The target is methylated-DNA--protein-cysteine methyltransferase from Pseudomonadota.

Target sequence: MPALSMHSPVGDLTLFAEDDAIVALEWGWGSFQDPSPLLLRAKAALDAYFDEDAPLPDDLPLNPHGTAYRQKVWAALRQIPLGETRSYAEIAAVAGGSARAVGGANAANPIPILIPCHRVLGSSGMGGYSGGDGLATKRILLDLEQRIRAR

Starting minibinder sequence: MSLKLKKITASTTNDPDIKPYKFEFENGSVVWIPYNVKTGEAQYLWQGDFSDEDKAEVEREFRKYLKQ

Computed backbone of the complex, before any changes:
């Protein structure tokens, strides 16, 4: 099982892969390191995103595991362009279910940042964020993406 | 447990002390369990629809699996 930890402005991150696809991004430094060419490429892309204001590539192979419904939600999240946002209700219109069900799927996202659950907002504000330092991390990611889009 | 277990697999890493296990469930939920064979510590990477009760039962079932 490939695994690679990295430092970032939002804290330490650990990437996991299986069968040449990224399956998880965890918060914190991992218990083991087993880098692969895919994870080294993903780290390089994340380094450029954080340090160089570069857009994330859309061709990293991701394989998030979950229910069929949750996979529909995560696929809809991946269609949100960098620097744009959607409401929970707008994602529900694409993926099905309710805004609340989208919120549950968003919180269960196994590959945060690369599957952009931070790009989904509540009707009257930021909504929630369960990764990193919560809403502080969500704000950092959104502000960074505004800078990338403005270039 | 409301989740129905489909498959258990084991893999390897470049660290001989770490043996990752994968529990796959019929509903598409997965947990990867990097297990340290020297320390007995397990990490649980939950991916899917797991209640706190489901998580507790999976942890117990994993420990039973290791003892066979």
């Amino acid at each position: 099982m490939p695994a690679l930890s990295m430092h970032s402005p939002v804290g330490d991150l650990t990437l996991f892969a299986e069968d040449d696809a990224i399956v998880a991004l965890e918060w914190g430094w991992g218990s083991f390191q087993d880098p692969s060419p895919l994870l080294l490429r993903a780290k390089a892309a994340l380094d450029a995103y954080f340090d160089e204001d570069a857009p994330l590539p859309d061709d990293l192979p991701l394989n998030p595991h979950g229910t069929a419904y949750r996979q529909k939600v995560w696929a809809a999240l991946r269609q949100i362009p960098l620097g744009e946002t959607r409401s929970y209700a707008e994602i529900a219109a694409v993926a099905g279910g309710s805004a609340r069900a989208v919120g549950g799927a968003n919180a269960a996202n196994p590959i945060p940042i690369l599957i952009p659950c931070h790009r989904v907002l509540g009707s009257s504000g930021m909504g929630g964020y369960s990764g990193g330092d919560g809403l502080a991390t969500k704000r950092i990611l959104l502000d960074l993406e505004q800078r990338i889009r403005a270039r | 447990m409301s989740l129905k277990l489909k498959k258990i697999t084991a893999s390897t890493t470049n660290d001989p002390d770490i043996k990752p296990y994968k529990f796959e469930f019929e509903n598409g939920s997965v947990v990867w369990i990097p297990y340290n064979v020297k320390t007995g510590e397990a990490q649980y990477l939950w991916q899917g629809d797991f209640s706190d009760e489901d998580k507790a039962e999976v942890e117990r079932e994993f420990r039973k699996y290791l003892k066979q």

All structures and binding outcomes here are computed predictions, not measurements.

## I18M

Ile18, on the binder's second strand, packs against the target's Phe32. With methionine in its place, predicted binding is indistinguishable from that of the starting design. Met18 meets the same ring, suggesting that either hydrophobic side chain can cover it. Isoleucine stays.

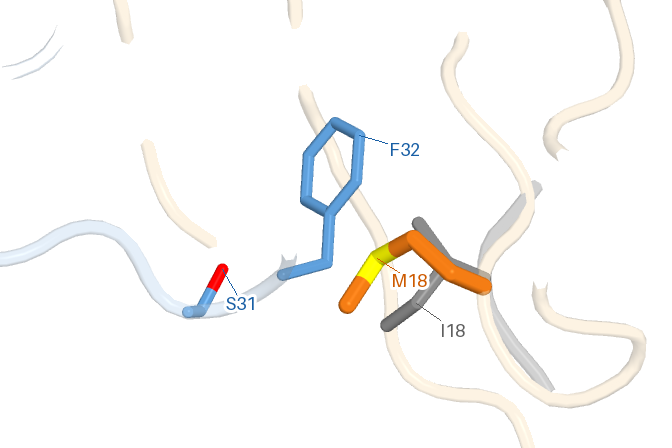
I18M beside the target's Ser31 and Phe32, with the old side chain in gray, the new one in orange and target residues in blue. Only one of the repeated predictions is pictured each time, with dashes for its possible hydrogen bonds; the text goes by what most predictions agree on, which may be fewer bonds.

## N27D

The binder's Asn27 sits in a loop and only grazes the target's Gly66, Thr67 and Ala68. With aspartate here, predicted binding holds steady. Asp27 is just as peripheral, so its charge probably has little to act on. The substitution is not kept.

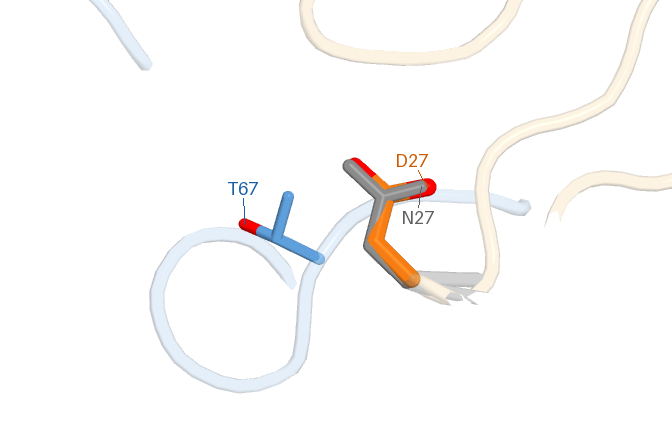
N27D near the target's Thr67.

## W32Y

Trp32, on the binder's third strand, rests against the target's Met1, Glu18 and Val23. W32Y is predicted to improve binding and becomes the best design so far.

Tyr32 keeps those contacts, adds packing against the target's His65, and hydrogen-bonds to both Glu18 and His65. Tyrosine likely suits this mixed surface because its ring covers the nonpolar atoms while its hydroxyl reaches the polar ones. The gain comes despite a lost hydrogen bond from the binder's Gln43 to the target's Ser31.

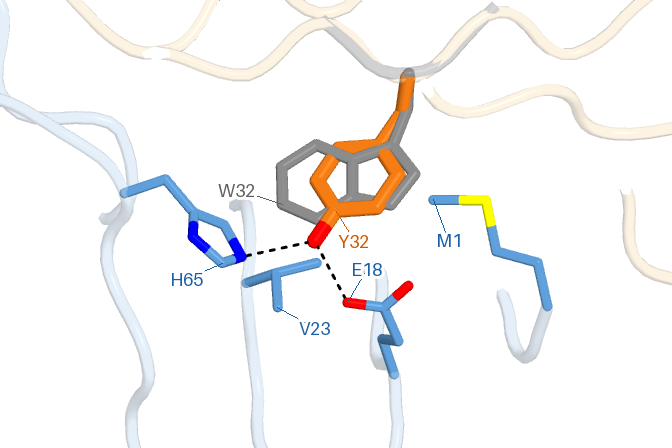
W32Y among the target's Met1, Glu18, Val23 and His65.

## N14D

The binder's loop residue Asn14 packs against the target's Asp34 and hydrogen-bonds to it through both backbone and side chain. The predicted affinity of the N14D variant comes out behind the best design so far. The backbone bond and packing survive, but the side-chain bond is lost and two negative charges now sit close together. Repulsion is a likely cause, and asparagine stays.

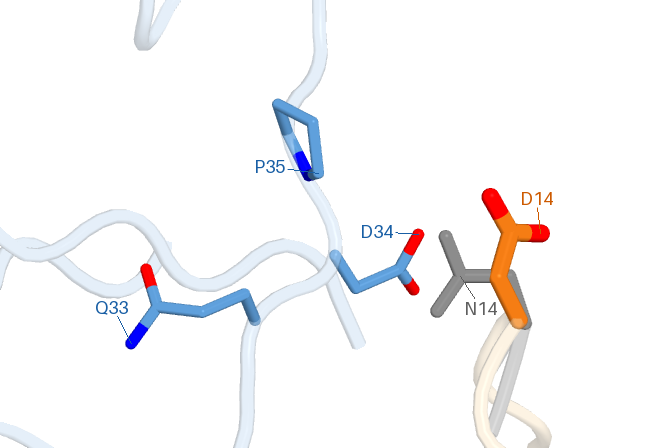
N14D beside the target's Gln33, Asp34 and Pro35.

## S11M

Ser11, in the same binder loop, makes only glancing contact with the target's Met1. Set against the best design so far, the S11M variant is predicted to bind about equally well. Met11 packs against the target's Met1 and Glu18, and the binder's Gln43 regains its hydrogen bond, but its Thr13 stops packing against the target's Asp34. These changes may cancel, and serine is retained.

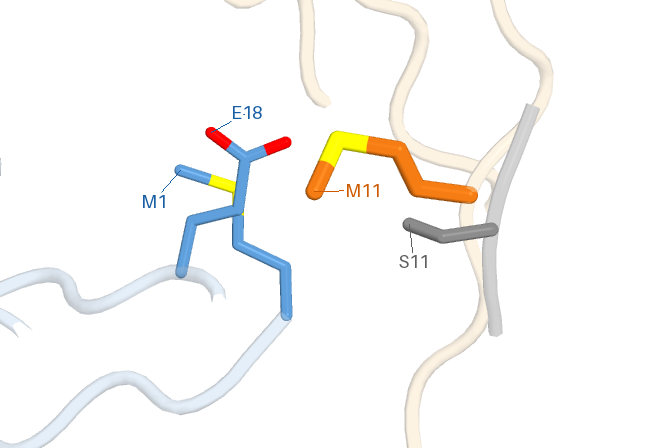
S11M with the target's Met1 and Glu18.

## K22R

Lys22, on the binder's second strand, packs against the target's Glu18 and forms a salt bridge with it. With arginine here, predicted binding deteriorates. Arg22 keeps the salt bridge but loses the packing, and the return of the binder's Gln43 hydrogen bond does not compensate. Charge alone seems insufficient: lysine's slimmer tip may fit better than a broad guanidinium group. Lysine stays.

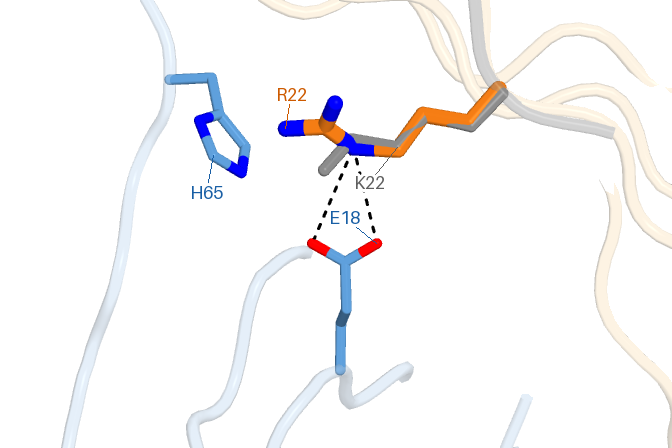
K22R near the target's Glu18 and His65.

## P20L

Pro20, also on the binder's second strand, lies against the target's Met1. P20L is predicted to weaken binding greatly and is dropped.

Leu20 still touches Met1, and the binder's Gln43 bond returns, but the neighbouring binder loop loses its hold. Thr12 gives up its backbone hydrogen bond to the target's Met1, while Thr13's packing and Asn14's backbone bond to the target's Asp34 both disappear. Proline's compact, rigid ring may be what lets that loop settle onto the target.

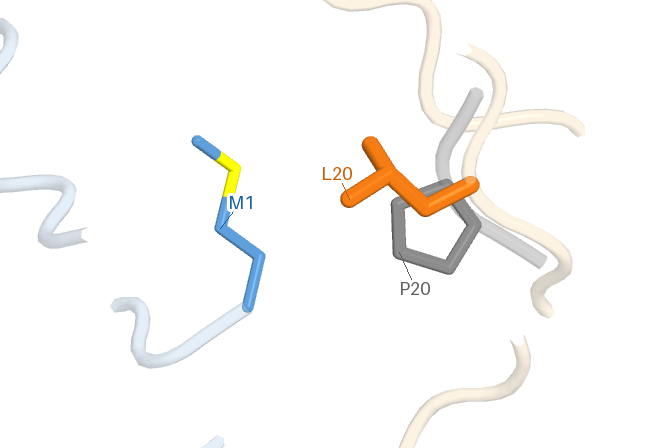
P20L against the target's Met1.

## S29E

Ser29, on the binder's third strand, just brushes the target's Gly66. The predicted affinity of the S29E variant comes out ahead, making it the best design so far, with Tyr32 carried along.

Glu29 packs against the target's Thr67. Elsewhere, the binder's Gln43 again bonds to the target's Ser31, while its Gln47 loses contact with the target's Pro110. No new salt bridge appears, so the benefit may come from glutamate's longer reach toward this target loop.

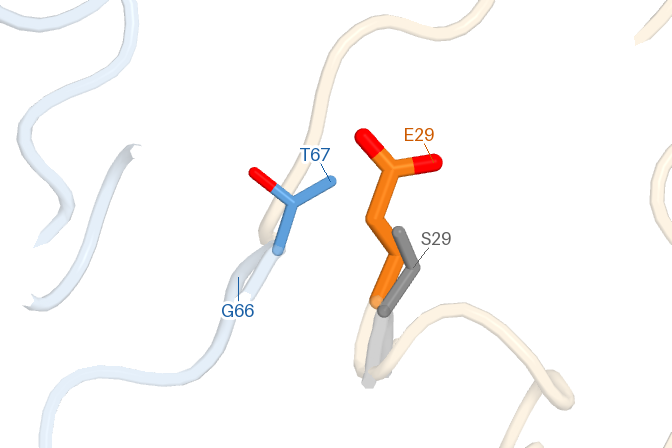
S29E beside the target's Gly66 and Thr67.

## K22H

The binder's Lys22, with its packing and salt bridge to the target's Glu18, now gives way to histidine. The variant's predicted binding is far inferior to that of the best design so far.

His22 packs against Glu18 but forms no salt bridge, as expected of a shorter, mostly neutral side chain. The binder's Tyr32 also loses its hydrogen bond to Glu18, although its Ser11 gains one. Together with K22R, this suggests that the position needs both charge and fit. Lysine remains.

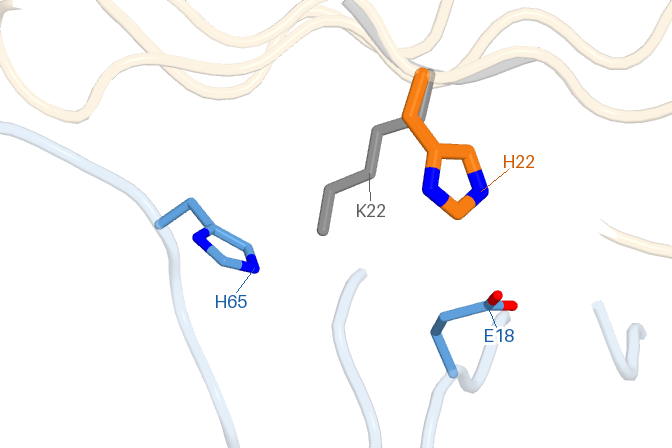
K22H near the target's Glu18 and His65.

## P34F

Pro34, on the binder's third strand, packs against the target's Phe32. With phenylalanine here, predicted binding improves, and the substitution joins Tyr32 and Glu29 in the best design so far.

The new ring reaches the target's Met1 and Phe16 as well as Phe32, probably burying hydrophobic surface that proline was too small to cover. The binder's Gln47 also regains a hydrogen bond to the backbone of the target's Val23.

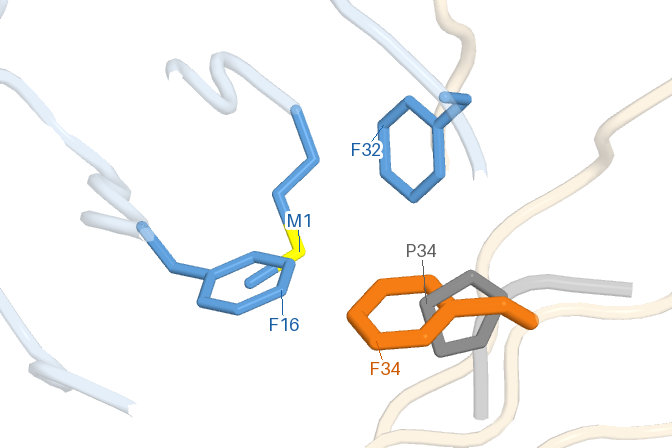
P34F among the target's Met1, Phe16 and Phe32.

## Q43N

Gln43, on the binder's fourth strand, hydrogen-bonds to the target's Ser31. Q43N has no appreciable effect on predicted binding. The shorter asparagine hardly reaches Ser31, so the bond seems to contribute little, which fits the way it has come and gone in earlier variants. Glutamine is retained.

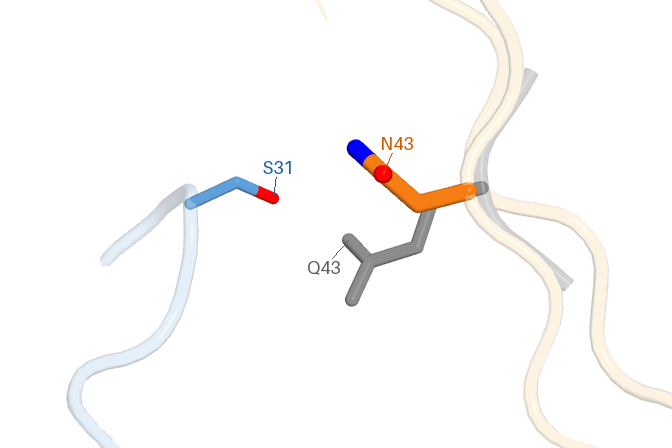
Q43N beside the target's Ser31.

## Q47L

Further along that strand, the binder's Gln47 hydrogen-bonds to the backbone of the target's Val23 and packs against the target's His65 and Pro110. The predicted affinity of the Q47L variant comes out even with the best design so far. Leu47 keeps only the His65 contact. The contacts do not explain the tie, though leucine may be cheaper to remove from water than a polar amide. Glutamine stays.

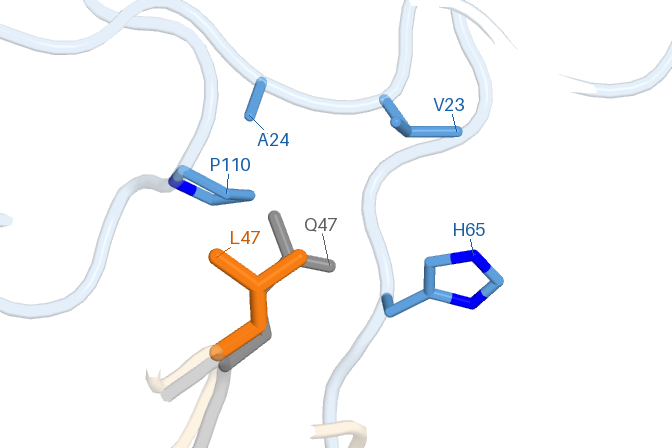
Q47L among the target's Val23, Ala24, His65 and Pro110.

## E29I

In the best design so far, the binder's Glu29 lies against the target's Gly66 and Thr67. The E29I variant is predicted to bind far less well and is discarded.

Ile29 scarcely reaches either residue, and the binder's Gln47 loses both its bond to the target's Val23 and its packing against His65. Serine also made little contact here, so lost reach may be only part of the story. Isoleucine's branched bulk may also disturb how this edge of the binder sits.

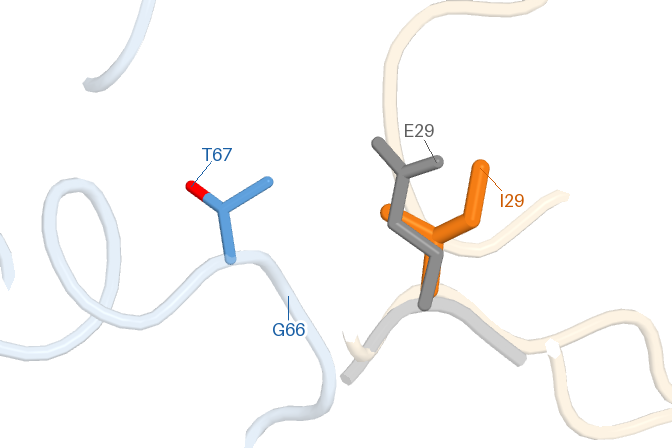
E29I beside the target's Gly66 and Thr67.

## Q47E

The binder's Gln47, which contacts the target's Val23 backbone, His65 and Pro110, now becomes glutamate. Predicted binding deteriorates sharply, and the variant is dropped.

The complex cannot be modelled reliably, so there are no new contacts to interpret. Since leucine was tolerated, losing the hydrogen bond is unlikely to be the whole cause. More plausibly, a negative charge is costly in this partly nonpolar spot.

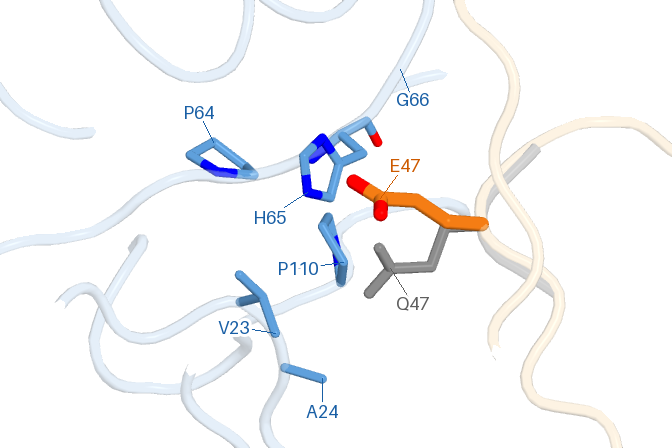
Q47E, laid onto the earlier design's pose, near the target's Val23, His65 and Pro110.

## N14G

The binder's Asn14 packs against the target's Asp34 and bonds to it through the backbone. N14G leaves predicted binding essentially unchanged. Gly14 loses the packing but keeps the backbone hydrogen bond. The side chain therefore looks dispensable, which supports repulsion as the reason N14D fell behind. Asparagine is retained.

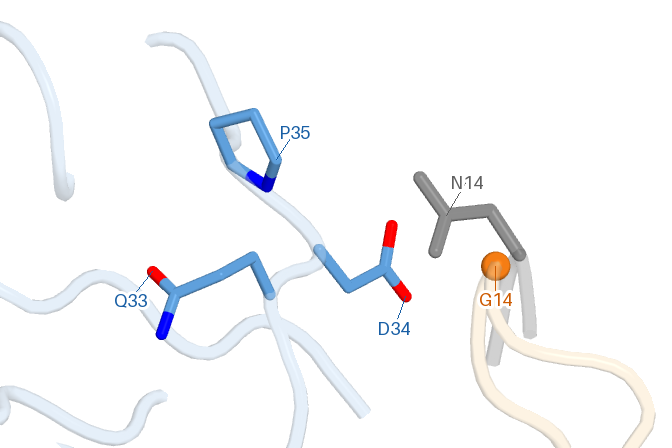
N14G beside the target's Gln33, Asp34 and Pro35.

## V30H

Val30, on the binder's third strand, packs against the target's His65. The predicted affinity of the V30H variant comes out far behind the best design so far.

His30 hydrogen-bonds to the target's Glu18 instead, and the binder shifts position. Its Ile18 and Gln43 make new contacts with the target's Ser31, and its Leu45 with Met1, but the loop from Thr12 to Asn14 loses contacts with the target's Met1 and Asp34. The larger, polar ring probably cannot fit where valine did. Valine stays.

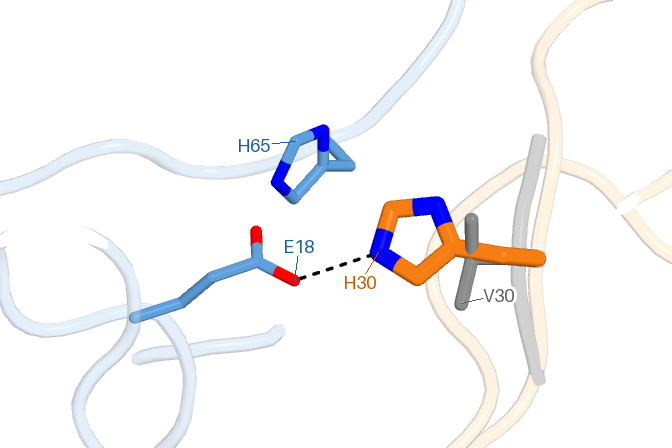
V30H near the target's Glu18 and His65, with the old binder laid onto the new pose.

## What this target wants from a binder

The best design overall carries S29E, W32Y and P34F. It has a confidently modelled interface and is predicted to bind far better than the starting design.

Final sequence: MSLKLKKITASTTNDPDIKPYKFEFENGEVVYIFYNVKTGEAQYLWQGDFSDEDKAEVEREFRKYLKQ

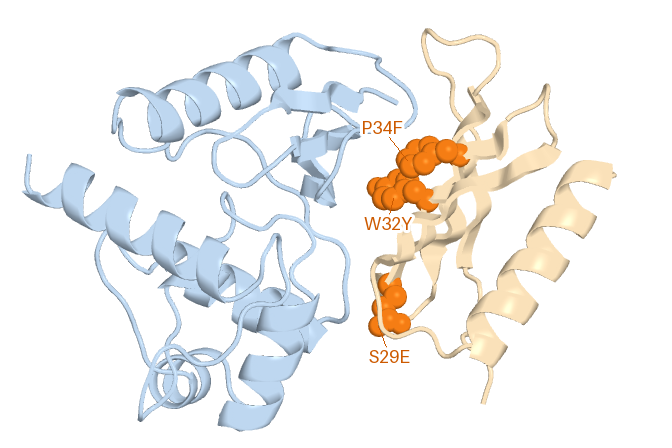
The final complex, with the target in pale blue, the binder in pale orange and side chains that differ from the start as orange spheres.

The predictions favor building around the binder's third strand. They prefer a long polar side chain at 29 against the target's Gly66 and Thr67, and a small hydrophobic one at 30 against His65. Tyrosine at 32 bridges the target's Glu18 and His65, and an aromatic ring at 34 covers its Met1, Phe16 and Phe32.

On the second strand, they favor lysine at 22 for the target's Glu18, a hydrophobic residue at 18 for its Phe32, and proline at 20, which appears to support the adjacent loop's backbone bonds. The binder's Gly28, Leu45 and Asp49 also engage the target, at Gly66, at Phe16 and Glu26, and at Arg70 respectively, though none was varied.

Binder positions 11, 27 and 43 tolerate the substitutions tried, and 14 and 47 accept the neutral ones. The predictions argue against negative charge at 14 or 47, arginine or histidine at 22, leucine at 20, isoleucine at 29 and histidine at 30.